The target was a single-stranded DNA-binding protein from Streptomycetaceae: MAVNGTQVTVIGNVATEVTYALTPGGVPVANFRLASTERRFDRAREVWVDGETQWLTVTAWRSLAGHLIDSLAKGDPVVVSGRLRVREWAEGEVKRSRVEIDARSVGHDLSRGTSRFSWAAGGRGGVPEEAGGGAGVAFGEAVPGWIVDALRGRRAAAGGDGPAAEGESGGDT

The starting binder was a nanobody of 115 residues: QLQLVESGGGLVQAGGSMRLSCAASRNIYDFMMGWHRQAPGKQRELVAKILFGNPSYADSVKGRFTISRDNTKNTVYLQMNSLKVEDTAVYYCAATDAETESTYWGQGTQVTVSS

Backbone model:
Amino acid sequence: MAVNGTQVTVIGNVATEVTYALTPGGVPVANFRLASTERRFDRAREVWVDGETQWLTVTAWRSLAGHLIDSLAKGDPVVVSGRLRVREWAEGEVKRSRVEIDARSVGHDLSRGTSRFSWAAGGRGGVPEEAGGGAGVAFGEAVPGWIVDALRGRRAAAGGDGPAAEGESGGDT
Amino acid sequence: QLQLVESGGGLVQAGGSMRLSCAASRNIYDFMMGWHRQAPGKQRELVAKILFGNPSYADSVKGRFTISRDNTKNTVYLQMNSLKVEDTAVYYCAATDAETESTYWGQGTQVTVSS
Repeated sequence: MAVNGTQVTVIGNVATEVTYALTPGGVPVANFRLASTERRFDRAREVWVDGETQWLTVTAWRSLAGHLIDSLAKGDPVVVSGRLRVREWAEGEVKRSRVEIDARSVGHDLSRGTSRFSWAAGGRGGVPEEAGGGAGVAFGEAVPGWIVDALRGRRAAAGGDGPAAEGESGGDT
Repeated sequence: QLQLVESGGGLVQAGGSMRLSCAASRNIYDFMMGWHRQAPGKQRELVAKILFGNPSYADSVKGRFTISRDNTKNTVYLQMNSLKVEDTAVYYCAATDAETESTYWGQGTQVTVSS
């Protein structure tokens, strides 16, 4: 369904710690600053160069607010989609304005690195029960043993003996 | 308040190299650090900036200048190579706070490139 307002997608880096609070009505809200640097092509030099940095406040509500504070750190590359707003206020005699996004979705920008996903509590029932205590990585459908062995071989001997590092990504990081 | 002090400027022949330093009075990890310059009679212009290890450069210096930082020394550097007479200016260190968008400036250091 279409709604009023400007919908945007912005790519950038988390520039501040994520803050988390409850409104007077008990609704979770989280905020962070996003830095987005424009890239442009320099035809004379035939290379891409960086331009101005745009600063935005990202605001998230309810469950997304909790997921952000559990997931993001300063510097993380992210993609943010949501509704654009401009907020204005006064600080003494100076009028200020700030570009904000009411986020619908936020994710790590995987073109810039890797990320580890976990379902929200109560989602698909948490970790799969077949793995006794959740020590391993759950792949949904049964994963062929040769794939599991190959992943372990990257971290240890080719015997495929140990569990995937702590949660499969244990030798990760 | 964040204080910034530039050093390393001076006289250099065209084609030469020079390294500017900017010492900060406290940790600079959370700031977008940058170098600007102002030639006589001209407006101050951005030369280079760096945020979380991501540098960017003005078109006129790309490929010749390199910005870097050492967070353990709270210092930002500008390595300037293949200097041209047009690079003659006062060079200023700048730090922009991501939360407030306020910019702090150093006093500047003169760079003079002779032909």

The site lay across the target's strands and adjoining loops. There the target offered nonpolar surface at Ala15 and Trp55, positive charges including Arg33, Lys74 and Arg112, and polar groups such as Asn13, Thr37 and Thr53. Both chains are numbered sequentially, without an antibody scheme, and residues belong to the binder unless I assign them to the target.

All structures and binding effects here were computed, and none was tested by experiment. Each trial made two substitutions in the best design so far, which I'll call the template.

Upon M32S and E99Q, the complex was predicted to form less readily. Met32 in CDR1 had rested against target Thr53 and Trp55, whereas the shorter serine reached only the tryptophan. Gln99 in CDR3 kept the backbone hydrogen bond to target Arg98 and added contact with target Thr16. Losing either nonpolar bulk or negative charge could have been responsible.

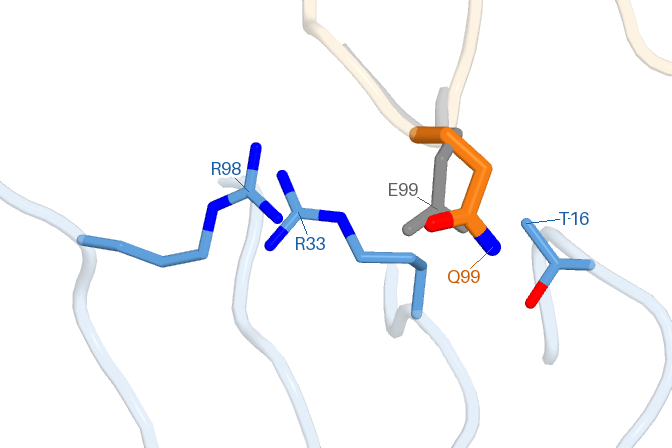
E99Q is shown with target Thr16, Arg33 and Arg98, the old side chain in gray, the new in orange and the target's residues in blue. In every panel, a dashed line is a polar contact in that particular model; the discussion ignores those that don't recur across predictions.

F52P with T100V may have rendered the binder less potent than the template, as modeled. Phe52 in CDR2 had covered target Ala15, Lys74 and Gly75, and proline retained only the lysine contact. Position 100 grazed target Arg98 either way. Although contacts elsewhere also changed, the missing aromatic ring seemed the likelier cause.

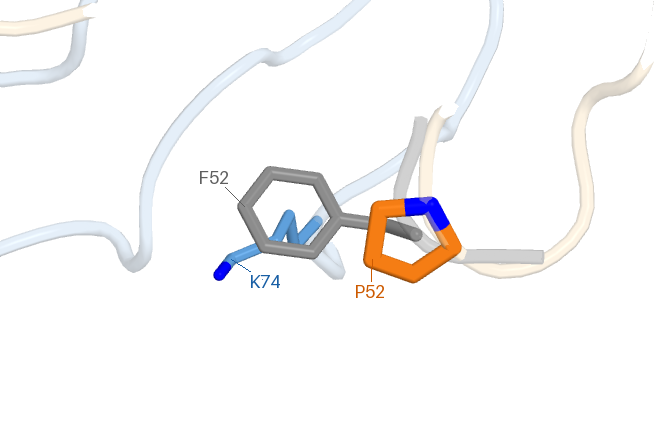
F52P is shown beside target Lys74, with the old binder laid onto the new pose.

The S56Y and T96Y variant's predicted engagement with the target faded sharply. Ser56 had sat against target Asp50, and Thr96 had just reached target Trp55. With both tyrosines, the binder could not be placed reliably, perhaps because one or both rings lacked room.

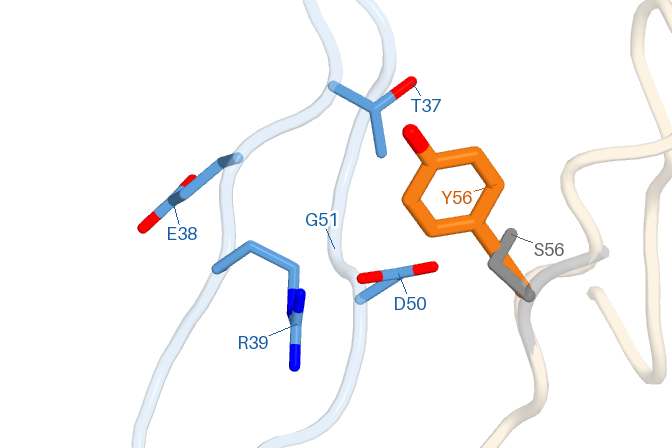
S56Y, laid onto the earlier design's pose, is shown near target Thr37, Arg39 and Asp50.

P55I and T103L left the binder holding on about as tightly in the prediction, and the template stayed. Ile55 gave up proline's faint contact with target Asp50, while position 103 had no stable partner before or after. Elsewhere, Asn54 gained a hydrogen bond to target Asn13 and Lys49 lost one to the backbone of target Gly51, possibly an even trade.

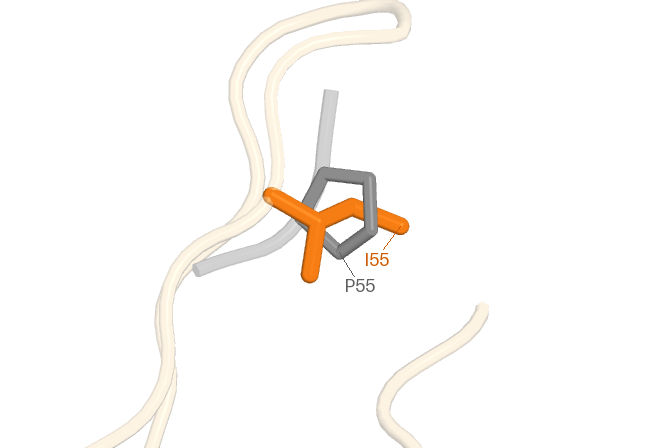
P55I is shown with the old binder laid onto the new pose and no target residue close enough to draw.

Let's talk about A98H with E99W. The pair badly hurt predicted binding. Ala98 had nestled against target Ala15 and Trp55, and positions 98 and 99 had made backbone hydrogen bonds to target Arg33 and Arg98, respectively. No dependable arrangement emerged afterward, suggesting that this closely held stretch could not accommodate the added bulk.

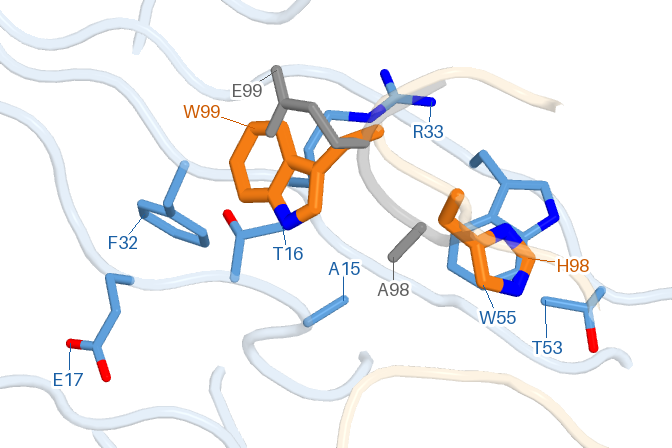
A98H and E99W, laid onto the earlier design's pose, are shown near target Ala15, Thr16, Arg33 and Trp55.

Upon Y29N and A98F, the modeled complex formed less readily. Tyr29 had only brushed target Lys74, while Ala98 had fitted against target Ala15 and Trp55. The variant's placement was uncertain, so crowding by another ring at 98 remained an inference.

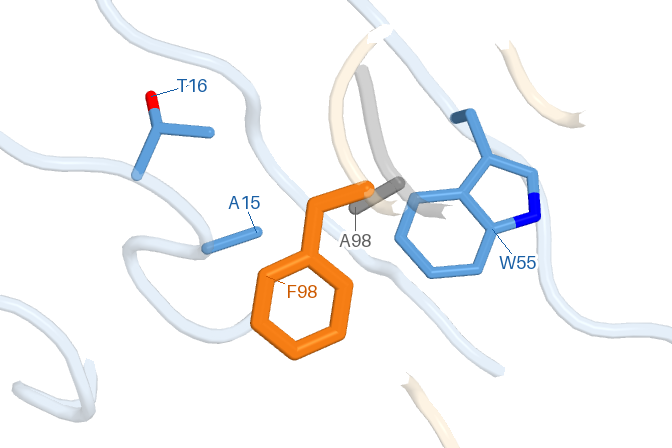
A98F is shown with target Ala15, Thr16 and Trp55.

N54Q with E101W was predicted to render the binder far less potent. Asn54 had lightly touched target Asn13 and Arg112, whereas Glu101 had formed a salt bridge with target Arg33 and leaned on target Trp55. The new contacts could not be trusted, but tryptophan has no charge with which to replace that bridge.

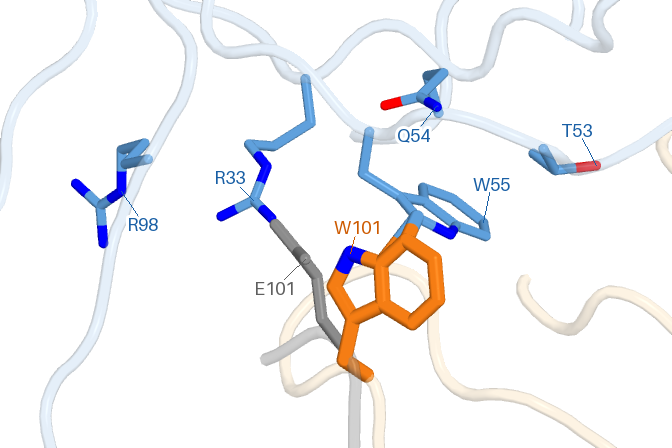
E101W is shown among target Arg33, Thr53, Gln54, Trp55 and Arg98.

The D30W and P55R variant's computed engagement faded. Trp30 still lay against target Lys74, but aspartate's salt bridge to it was gone, a plausible cost. Arg55 exchanged a glancing contact with target Asp50 for equally faint ones with target Glu168 through Gly170, and Phe52 picked up target Asn13.

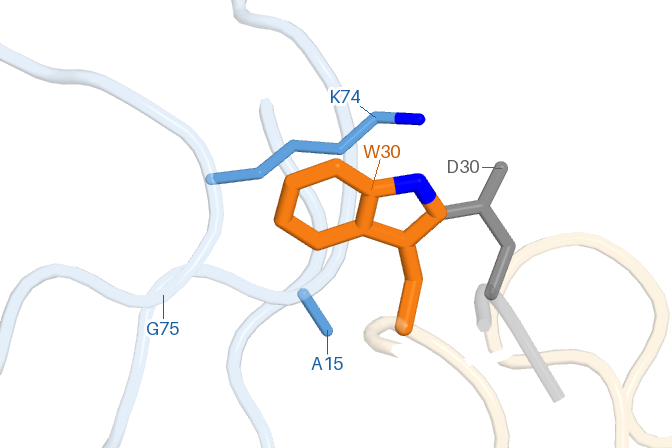
D30W is shown with target Ala15, Lys74 and Gly75.

P55R with E101W left the binder holding on far less tightly, by prediction, and without a credible pose. Pro55 had offered little contact, while Glu101 had paired with target Arg33. Both variants carrying Trp101 had now fared very poorly, which pointed toward the lost glutamate without isolating it.

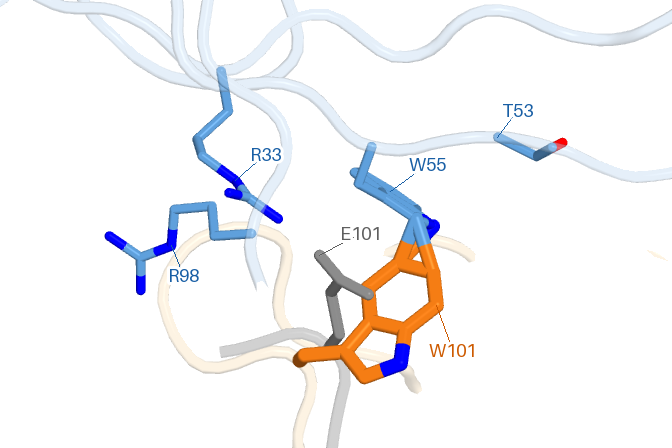
E101W is shown with target Arg33, Thr53, Trp55 and Arg98.

Let's turn to Y29E with S56T. The pair helped predicted binding, and both entered the template. Glu29 skimmed target Lys74 as tyrosine had, and Thr56 kept serine's contact with target Asp50. Elsewhere, Asp59 no longer sat near the like charge of target Asp42. That relief, or an extra acid near the lysine, may have helped, though the direct contacts explained little.

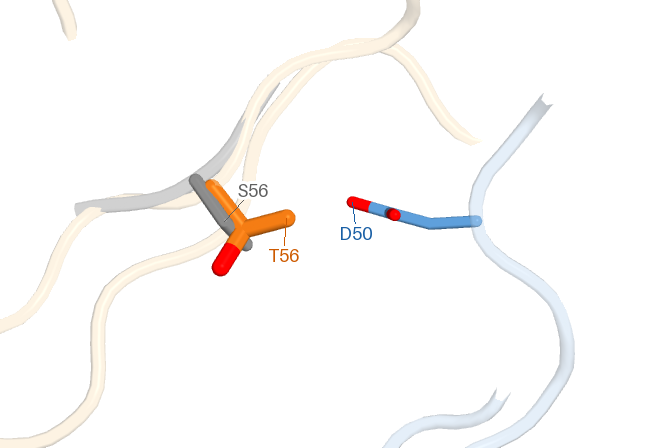
S56T is shown beside target Asp50, with the old binder laid onto the new pose.

Upon G53R and A98P, the complex was expected to form more readily, and both were carried forward. Position 53 had no lasting target contact in either form. Pro98 preserved alanine's contacts with target Ala15 and Trp55 and its backbone hydrogen bond to target Arg33. Proline is compact and restricts the backbone, so it may have steadied CDR3 where aromatic rings seemed too large.

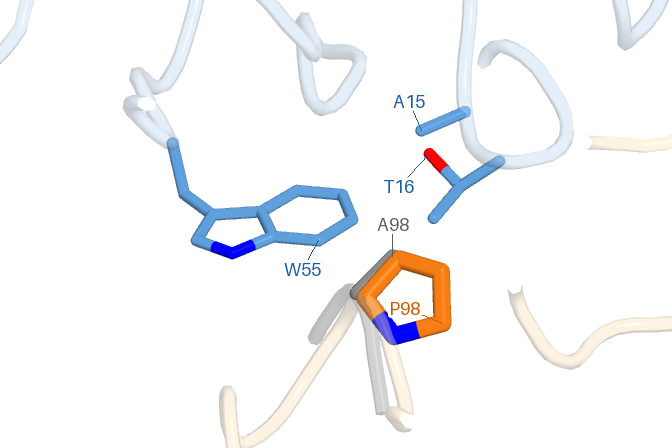
A98P is shown with target Ala15, Thr16 and Trp55.

L51E with N54R may have rendered the binder far less potent, according to the modeling. Glu51 lost leucine's nonpolar contact with target Ala15. Asn54 had been hydrogen-bonded to the backbone of target Gly75, whereas arginine brought a positive charge close to target Arg112. Lys49 also traded target Thr37 and Thr53 for a salt bridge with target Asp50. Either new charge could have been unwelcome.

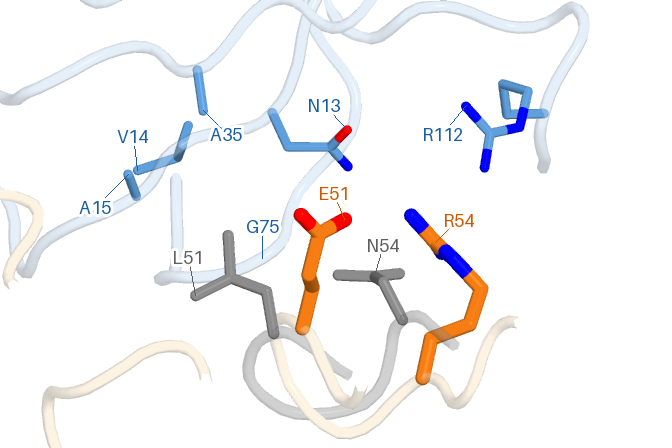
L51E and N54R are shown near target Asn13, Ala15, Gly75 and Arg112.

The P98A and T103L variant's engagement likely faded, judging by the prediction. Ala98 made the same contacts as proline, and Leu103 found no steady partner. Elsewhere, Thr56 regained target Asp50, but Glu45 lost a salt bridge with target Arg45 and Glu99 left target Thr16. Since T103L had earlier been part of a neutral pair, I suspected the loss of proline's rigidity.

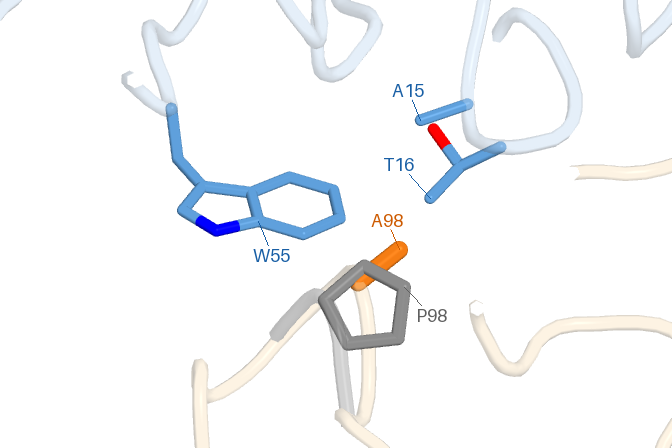
P98A is shown with target Ala15, Thr16 and Trp55.

L51D and Y57K left the modeled binder attached far less tightly. Asp51 lost the contact with target Ala15, and Lys57 lost tyrosine's marginal touch on target Asp50. The binder shifted, separating Glu45, Lys49 and Phe52 from target Arg45, Thr53 and Gly75, respectively. Again, an acid at 51 seemed poorly suited to a nonpolar patch.

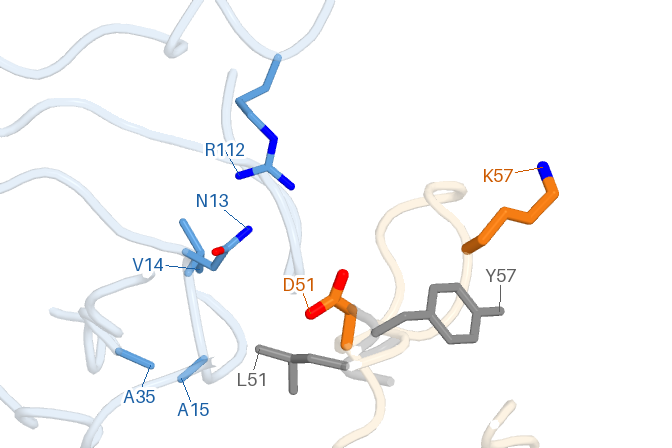
L51D and Y57K are shown near target Asn13, Val14, Ala15, Ala35 and Arg112.

Let's consider E99D with E101Y. Together they greatly hurt predicted binding. Glu99 had contacted target Thr16 and Arg98, and Glu101 had engaged target Arg33 and Trp55. The variant had no convincing placement, consistent with the earlier replacements of Glu101 by an aromatic residue, although Asp99 may have contributed.

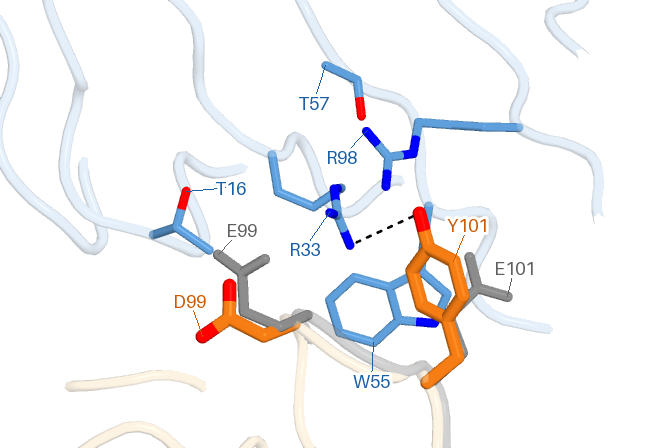
E99D and E101Y are shown near target Thr16, Arg33, Trp55 and Arg98.

Upon P98A and E101D, the computed complex formed far less readily. The contacts did not explain this, since both positions kept their partners, including the salt bridge to target Arg33. The drop exceeded that for P98A with T103L, hinting that glutamate's length mattered as well as its charge.

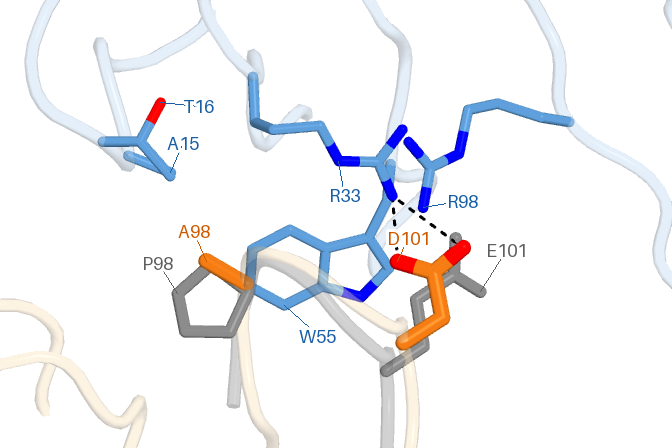
P98A and E101D are shown near target Ala15, Arg33 and Trp55.

P55I with T96V was predicted to render the binder more potent, and both joined the template. Val96 lay against target Trp55 as threonine had, but with a methyl replacing the hydroxyl, plausibly a better match for the ring. Position 55 had no steady contact either way, yet neighboring Asn54 gained hydrogen bonds to target Asn13 and Arg112. Either substitution could have contributed.

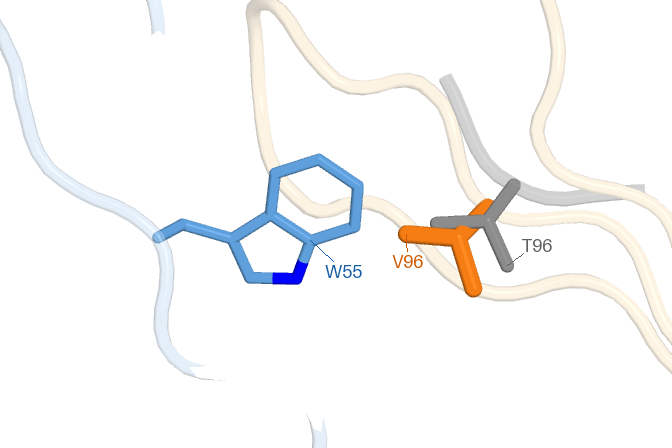
T96V is shown beside target Trp55.

That design was the best overall, with predicted binding far better than at the start. It carried Y29E, G53R, P55I, S56T, T96V and A98P: QLQLVESGGGLVQAGGSMRLSCAASRNIEDFMMGWHRQAPGKQRELVAKILFRNITYADSVKGRFTISRDNTKNTVYLQMNSLKVEDTAVYYCAAVDPETESTYWGQGTQVTVSS

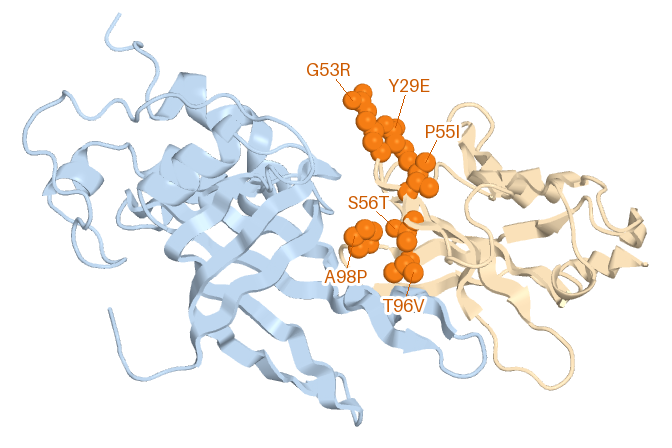
The whole final complex is shown with the target pale blue, the binder pale orange and side chains that differ from the start as orange spheres.

So what did this target want, bearing in mind that substitutions always came in pairs? The predictions favored nonpolar cover for target Ala15 and Trp55, supplied by Met32, Leu51, aromatic Phe52 and compact Val96 and Pro98. They favored acids facing the target's positive charges, especially a full-length glutamate at 101 for target Arg33, along with Asp30 for target Lys74. Framework Glu45 and Asp59 added salt bridges to target Arg45 and Arg39. Polar side chains completed the modeled interface, with Lys49 bonding to target Thr37 and Thr53, Asn54 bonding to target Asn13, Gly75 and Arg112, and a small Thr56 resting beside target Asp50.

The predictions disfavored variants with aromatic rings at 56, 96, 98 or 101, acids at 51, or a positive charge at 54 beside target Arg112. They also argued against shrinking Met32 or Phe52, or giving up the charge of Asp30.